Researcher: The target is a TIR domain-containing protein from Bacteroidota.

Target sequence: MALNRYYYPTKYESRNKVLSLGIKCVFISHQQKDKDAAKKIVDYLIEAGIDVYFDDYDGDLRIHHQSNNAKAVTDSIRKGINNSSHMLVVVSPNTLYSTWVPFEIGYGYDKTDLFVLCLKGIPKGGLPEYVRSATIVRDIYDLNNLVSRISKIDKEILLKTKMLSDYGSYTNPLSNVMDAMISDPYN

Starting minibinder sequence: GEEARRFLMNVMVEQLQFFVGKYRKYKAEGDKKKAKVYRALVKEQVRLLKTLFPEELAELDAEELLQ

Predicted structure:
């Protein structure tokens, strides 16, 4: 059963060790306004058999208090990276222009396998250049492909075993928080 | 307050210095993909700083930092 490794961290707190043990764990980096949507993504990943690193209670609180303790924010990101194989930066229309999104991407970009996940409501062409330079999970179609890549399980098998939901189904747990499929997210 | 505003500016300037350092490192190593990412981050951080602190940082210039 997949774990939330925020509550069950690895012994060594080292990404190299996580990778060497074959642990598939996604660090979810998000801001307070996106917490409810991020929790749905966490549940979706857990259902797919992928571990997560997600702070239910105060991950966003540290970002909201950025003016008071930049070191604590950096330490939190470092712990997430060290306990995971991948990093998923969650953005939305409400948080995309937060002063911390560039830092999350810039800090994680050369330390882990980093992706930017777009919640529903960002218009076409609305992603800044620095976000577009990262690998983007723009819709549920992209997320299902990422799950297949991380787990190394064929997407068709994940769908048949109901570890994933079809991206186009209105019953997909993420249908209200992500677009099903966007043909051209840059335009 | 003014103390909180100045603290935010200082934190964002530290972040900018971090991005500039990464840009220079990867440019010197010939890693064009990573250098391009950090160049974009430098440009965005300068834009944000000038938007939030237009009087204090009026002369901040991304192109000078990226030389």
């Amino acid at each position: 059963m997949a774990l939330n490794r925020y509550y069950y961290p690895t012994k060594y707190e080292s990404r190299n060790k996580v990778l060497s043990l074959g642990i598939k764990c996604v660090f979810i980096s998000h801001q307070q306004k996106d917490k409810d949507a991020a929790k749905k993504i966490v549940d979706y990943l857990i259902e797919a058999g992928i571990d997560v690193y997600f702070d239910d209670y105060d991950g966003d609180l540290r970002i909201h208090h950025q003016s008071n303790n930049a070191k604590a924010v950096t330490d939190s990101i470092r712990k997430g990276i060290n306990n995971s194989s991948h990093m998923l930066v969650v953005v939305s229309p409400n948080t995309l222009y937060s002063t911390w999104v560039p830092f999350e991407i810039g800090y994680g970009y050369d330390k882990t396998d980093l992706f930017v996940l777009c919640l529903k409501g960002i218009p076409k062409g609305g992603l800044p250049e620095y976000v577009r330079s990262a690998t983007i999970v723009r819709d549920i179609y992209d997320l299902n492909n990422l799950v297949s890549r991380i787990s190394k399980i064929d997407k068709e098998i994940l769908l048949k075993t109901k570890m994933l939901s079809d991206y186009g189904s209105y019953t997909n747990p993420l249908s209200n928080v992500m677009d099903a499929m966007i043909s051209d997210p840059y335009n | 307050g003014e103390e909180a505003r100045r603290f935010l500016m200082n934190v964002m300037v530290e972040q900018l210095q971090f991005f500039v350092g990464k840009y220079r490192k990867y440019k010197a190593e010939g890693d064009k993909k990573k250098a391009k990412v950090y160049r974009a981050l430098v440009k965005e951080q300068v834009r944000l700083l000038k938007t939030l602190f237009p009087e204090e940082l009026a002369e901040l210039d991304a192109e000078e930092l990226l030389q």

Modeller: The structures and binding effects we discuss are all computed predictions, not measurements.

Researcher: The first candidate is F18W, in the binder's first helix. What happens?

Modeller: Computed binding goes up, and this becomes the reference. F18 rests on the target's Y107, while the larger tryptophan also reaches G106 and D110. That wider coverage of the target helix probably explains the gain. Nearby in the binder, F19 loses G106, Y26 stops packing against D110, and Y38 shifts its hydrogen bond with D110 to that residue's backbone.

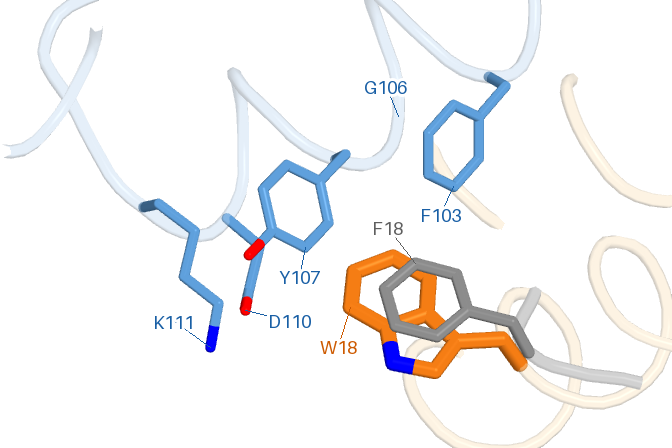
F18W, with the old side chain in gray, the new one in orange, and target residues F103, G106, Y107, D110 and K111 in blue. In every panel, a dashed line is a polar contact in that particular model; some don't hold up in repeat predictions, and the text doesn't count them.

Researcher: With W18 in place, what about K36F in the second helix?

Modeller: Computed binding drops sharply. The lysine only grazes the target's E129, whereas phenylalanine lies against E129 and S133. The binder's F19 and Y26 regain their earlier packing, but W18 and K22 stop packing on D110, and F19 leaves P102. A greasy ring beside an acidic residue may be a poor trade for a positive charge.

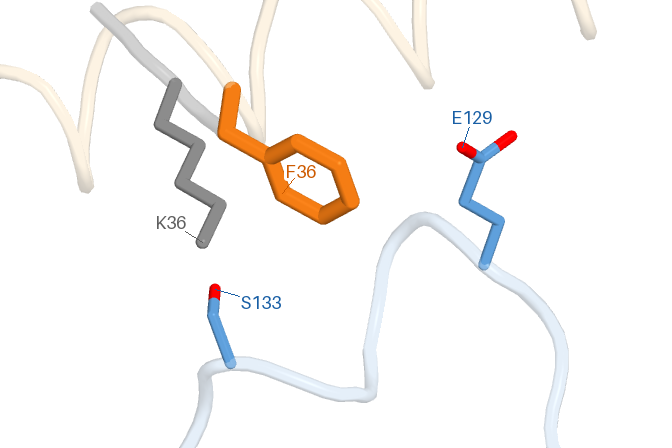
K36F beside target residues E129 and S133.

Researcher: And L41Y, further along that helix?

Modeller: It sends computed binding far down. Leucine sits against the target's P102 and Y130, a hydrophobic pairing. With tyrosine the binder has no reliable placement, so its contacts can't be described. The ring and hydroxyl may not fit the space that leucine fills.

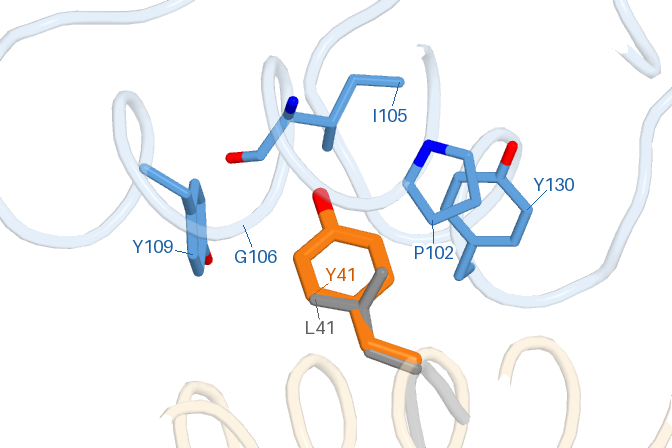
L41Y laid onto the earlier design's pose, with target residues P102, I105, G106, Y109 and Y130.

Researcher: How does Y38H fare, also in the second helix?

Modeller: Computed binding falls steeply. The tyrosine packs against the target's G106 and Y109 and hydrogen-bonds to the backbone of G106 and D110. Histidine leaves the binding arrangement uncertain. Its smaller, more polar ring may cover this surface less well.

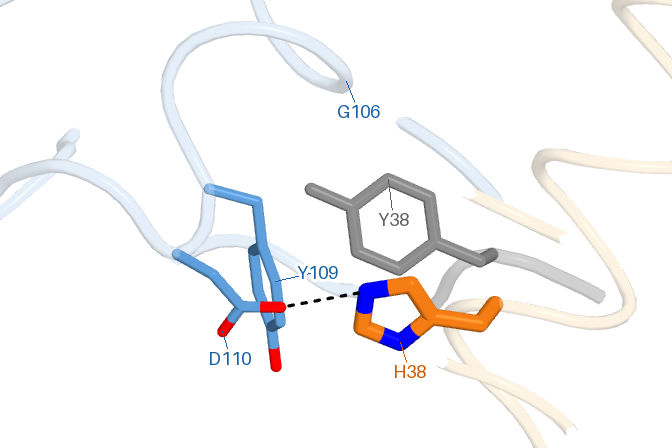
Y38H with target residues G106, Y109 and D110.

Researcher: What does L48V do, later in the same helix?

Modeller: Computed binding goes down a long way, and the complex is no longer predicted with confidence. L48 only brushes the target's P102, so its contacts don't explain a loss this large. Valine is shorter and less suited to helices, which could unsettle the binder itself.

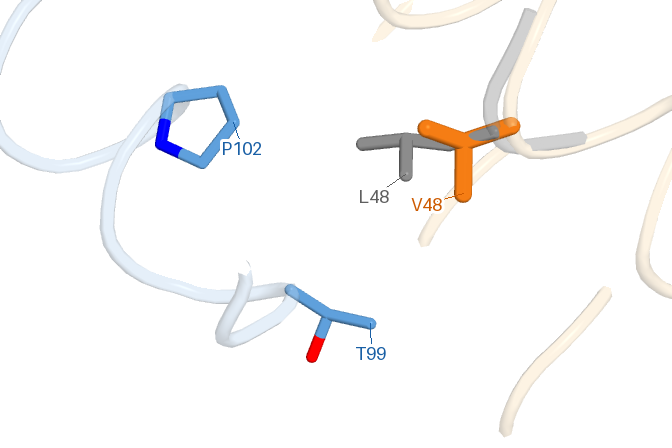
L48V near target residues T99 and P102.

Researcher: Back in the first helix, what about K22H?

Modeller: There is a large drop in computed binding. K22 packs against the target's D110 and forms a salt bridge with it, although it also lies near the like-charged K111. Histidine still touches D110 and hydrogen-bonds to it, but is mostly neutral. The charge pairing seems to be worth more than escaping K111.

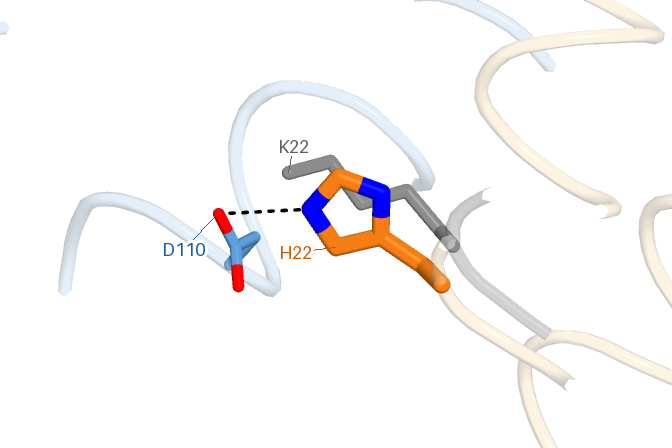
K22H next to the target's D110.

Researcher: And lysine at position 18, W18K?

Modeller: Computed binding is far lower. Tryptophan covers the target's G106, Y107 and D110, while lysine makes no lasting contact. The binder's F19 also trades P102 and F103 for G106, and Y26 and Y38 recover earlier contacts with D110. Tryptophan leads phenylalanine, with lysine well behind tryptophan, suggesting that this spot rewards a broad aromatic face.

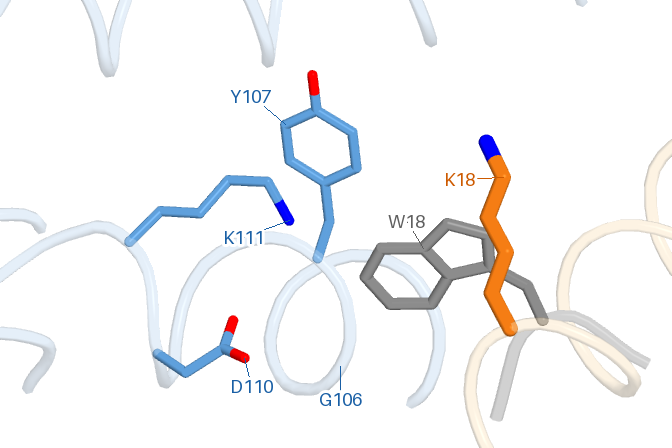
W18K with target residues G106, Y107, D110 and K111.

Researcher: What does L41M give?

Modeller: A steep fall in computed binding. Leucine's fit against the target's P102 and Y130 gives way to an uncertain placement of the binder. Methionine is hydrophobic and similar in size, so leucine's branched shape probably matters too.

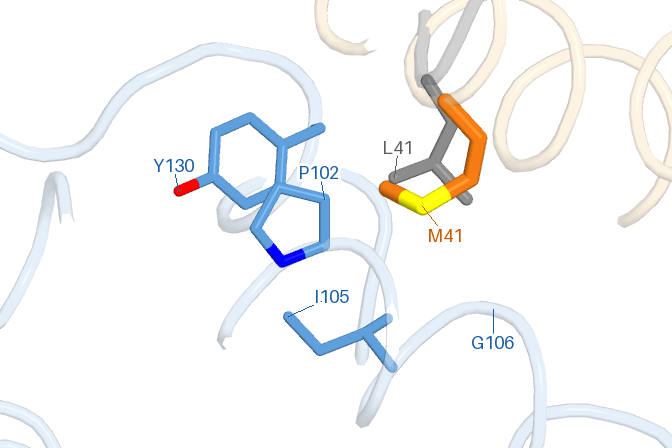
L41M with target residues P102, I105, G106 and Y130.

Researcher: And its neighbour, with A40S?

Modeller: Computed binding goes down, though less severely. Alanine and serine both sit against the target's E129 and Y130, so the contacts don't account for it. Serine may pay for partly burying a hydroxyl, and it favors a helix less than alanine does.

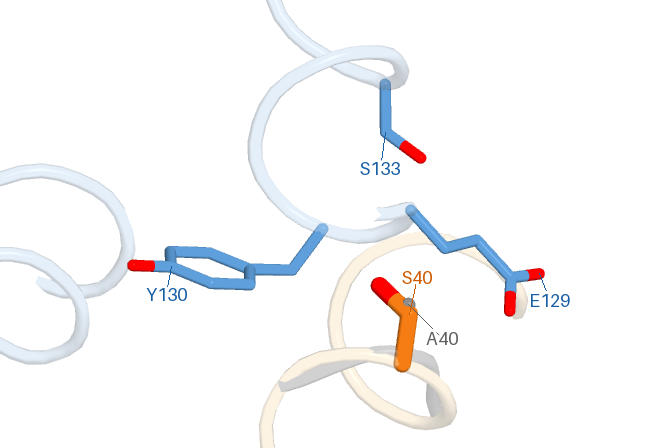
A40S against target residues E129, Y130 and S133.

Researcher: What follows from Y26F, in the first helix?

Modeller: Computed binding declines sharply. The tyrosine hydroxyl hydrogen-bonds to the target's D110, and without it the ring hardly reaches that residue. The binder's F19 again moves off P102 and F103 toward G106. The hydrogen bond may help hold this helix in position.

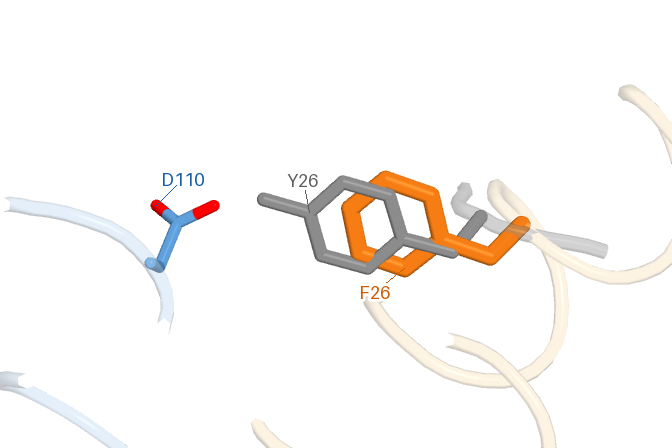
Y26F beside the target's D110.

Researcher: And the same substitution in the second helix, Y38F?

Modeller: Computed binding rises, making F18W/Y38F the reference. Phenylalanine stays against the target's G106 but gives up the Y109 contact and the backbone hydrogen bonds to G106 and D110. Those losses don't explain a gain. Perhaps the hydroxyl costs more to strip of water than its bonds repay. Together with Y38H, this suggests a preference for a nonpolar ring.

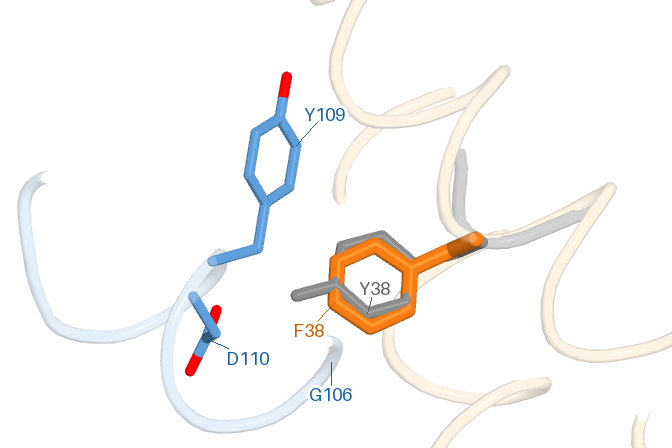
Y38F with target residues G106, Y109 and D110.

Researcher: On that reference, what does L41H do?

Modeller: It takes computed binding far down, with no dependable arrangement of the complex. A flat, polar ring is probably a poor substitute for leucine against the target's P102 and Y130.

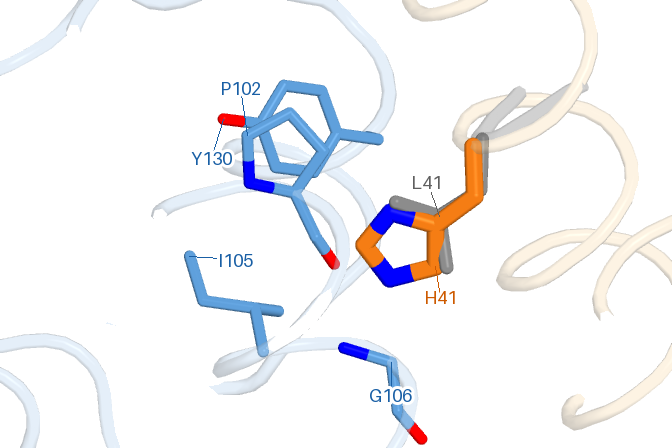
L41H laid onto the earlier design's pose, with target residues P102, I105, G106 and Y130.

Researcher: What about V37F, in the second helix?

Modeller: Computed binding goes up, and the change joins the reference. Valine touches the target's Y109 and S133. Phenylalanine keeps those and extends to I105, G106, Y130 and A134, while the binder's F38 regains Y109. The ring appears to fill a largely hydrophobic space between target helices that valine leaves open.

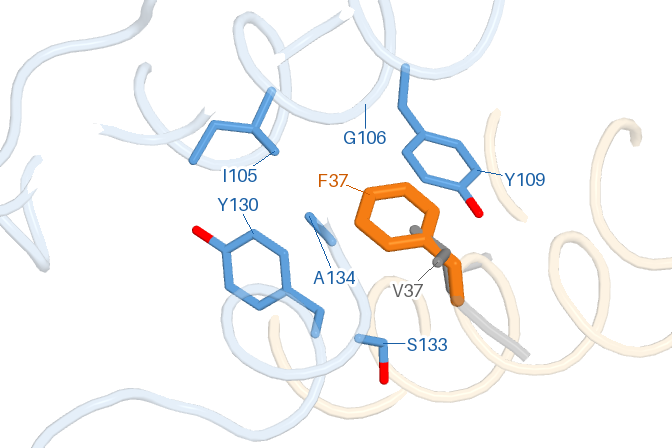
V37F among target residues I105, G106, Y109, Y130, S133 and A134.

Researcher: How does L41N compare with that?

Modeller: Computed binding is much lower, and the binder has no trustworthy placement. Asparagine branches like leucine but would bring a polar amide to the target's P102 and Y130. Considering tyrosine, methionine and histidine too, the site seems to need both leucine's shape and its hydrophobicity.

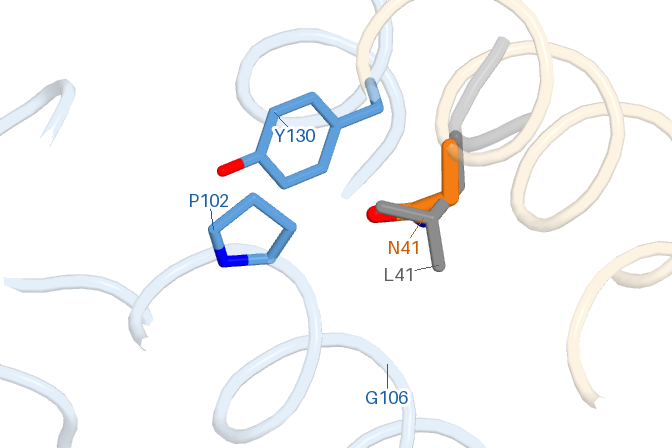
L41N laid onto the earlier design's pose, with target residues P102, G106 and Y130.

Researcher: And F37L?

Modeller: Computed binding goes down heavily. Leucine keeps the target's Y109, Y130, S133 and A134 but misses I105 and G106, and the binder's F38 loses Y109 again. Valine misses I105 and G106 as well, so reaching them may be phenylalanine's advantage.

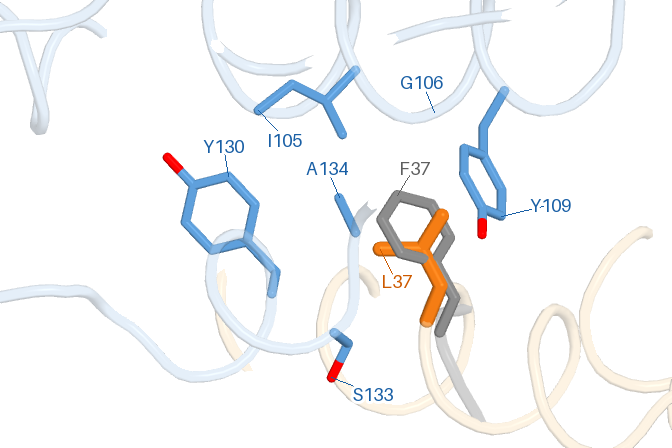
F37L among target residues I105, G106, Y109, Y130, S133 and A134.

Researcher: Which design comes out best overall?

Modeller: F18W/V37F/Y38F. Its computed binding is far above that of the starting design, and its interface is predicted with confidence.

Its sequence is: GEEARRFLMNVMVEQLQWFVGKYRKYKAEGDKKKAKFFRALVKEQVRLLKTLFPEELAELDAEELLQ

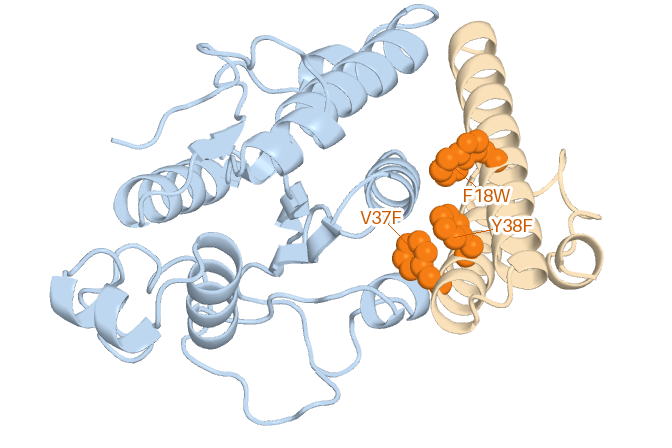
The whole final complex, with the target in pale blue, the binder in pale orange and the side chains that differ from the start as orange spheres.

Researcher: So what does this target want from a binder?

Modeller: The predictions favor aromatic coverage of the target helix running through P102 to D110, and of the neighbouring surface around Y130. In the binder, that means tryptophan at 18 over G106, Y107 and D110, phenylalanine at 37 reaching I105 and G106, and phenylalanine at 38 against G106 and Y109.

They also favor keeping the binder's polar partners for D110: a positive charge from K22 and a hydroxyl from Y26. Position 41 prefers leucine against P102 and Y130 over every alternative tried. Alanine at 40 and leucine at 48 are worth keeping too. The binder's F19, on P102 and F103, and K43, paired with E129, contribute contacts in the final model, but no candidate tests them.

The predictions argue against smaller side chains at 18 and 37, polar groups at 38, 40 and 41, phenylalanine at 36, and weakening the polar contacts that 22 and 26 make with D110.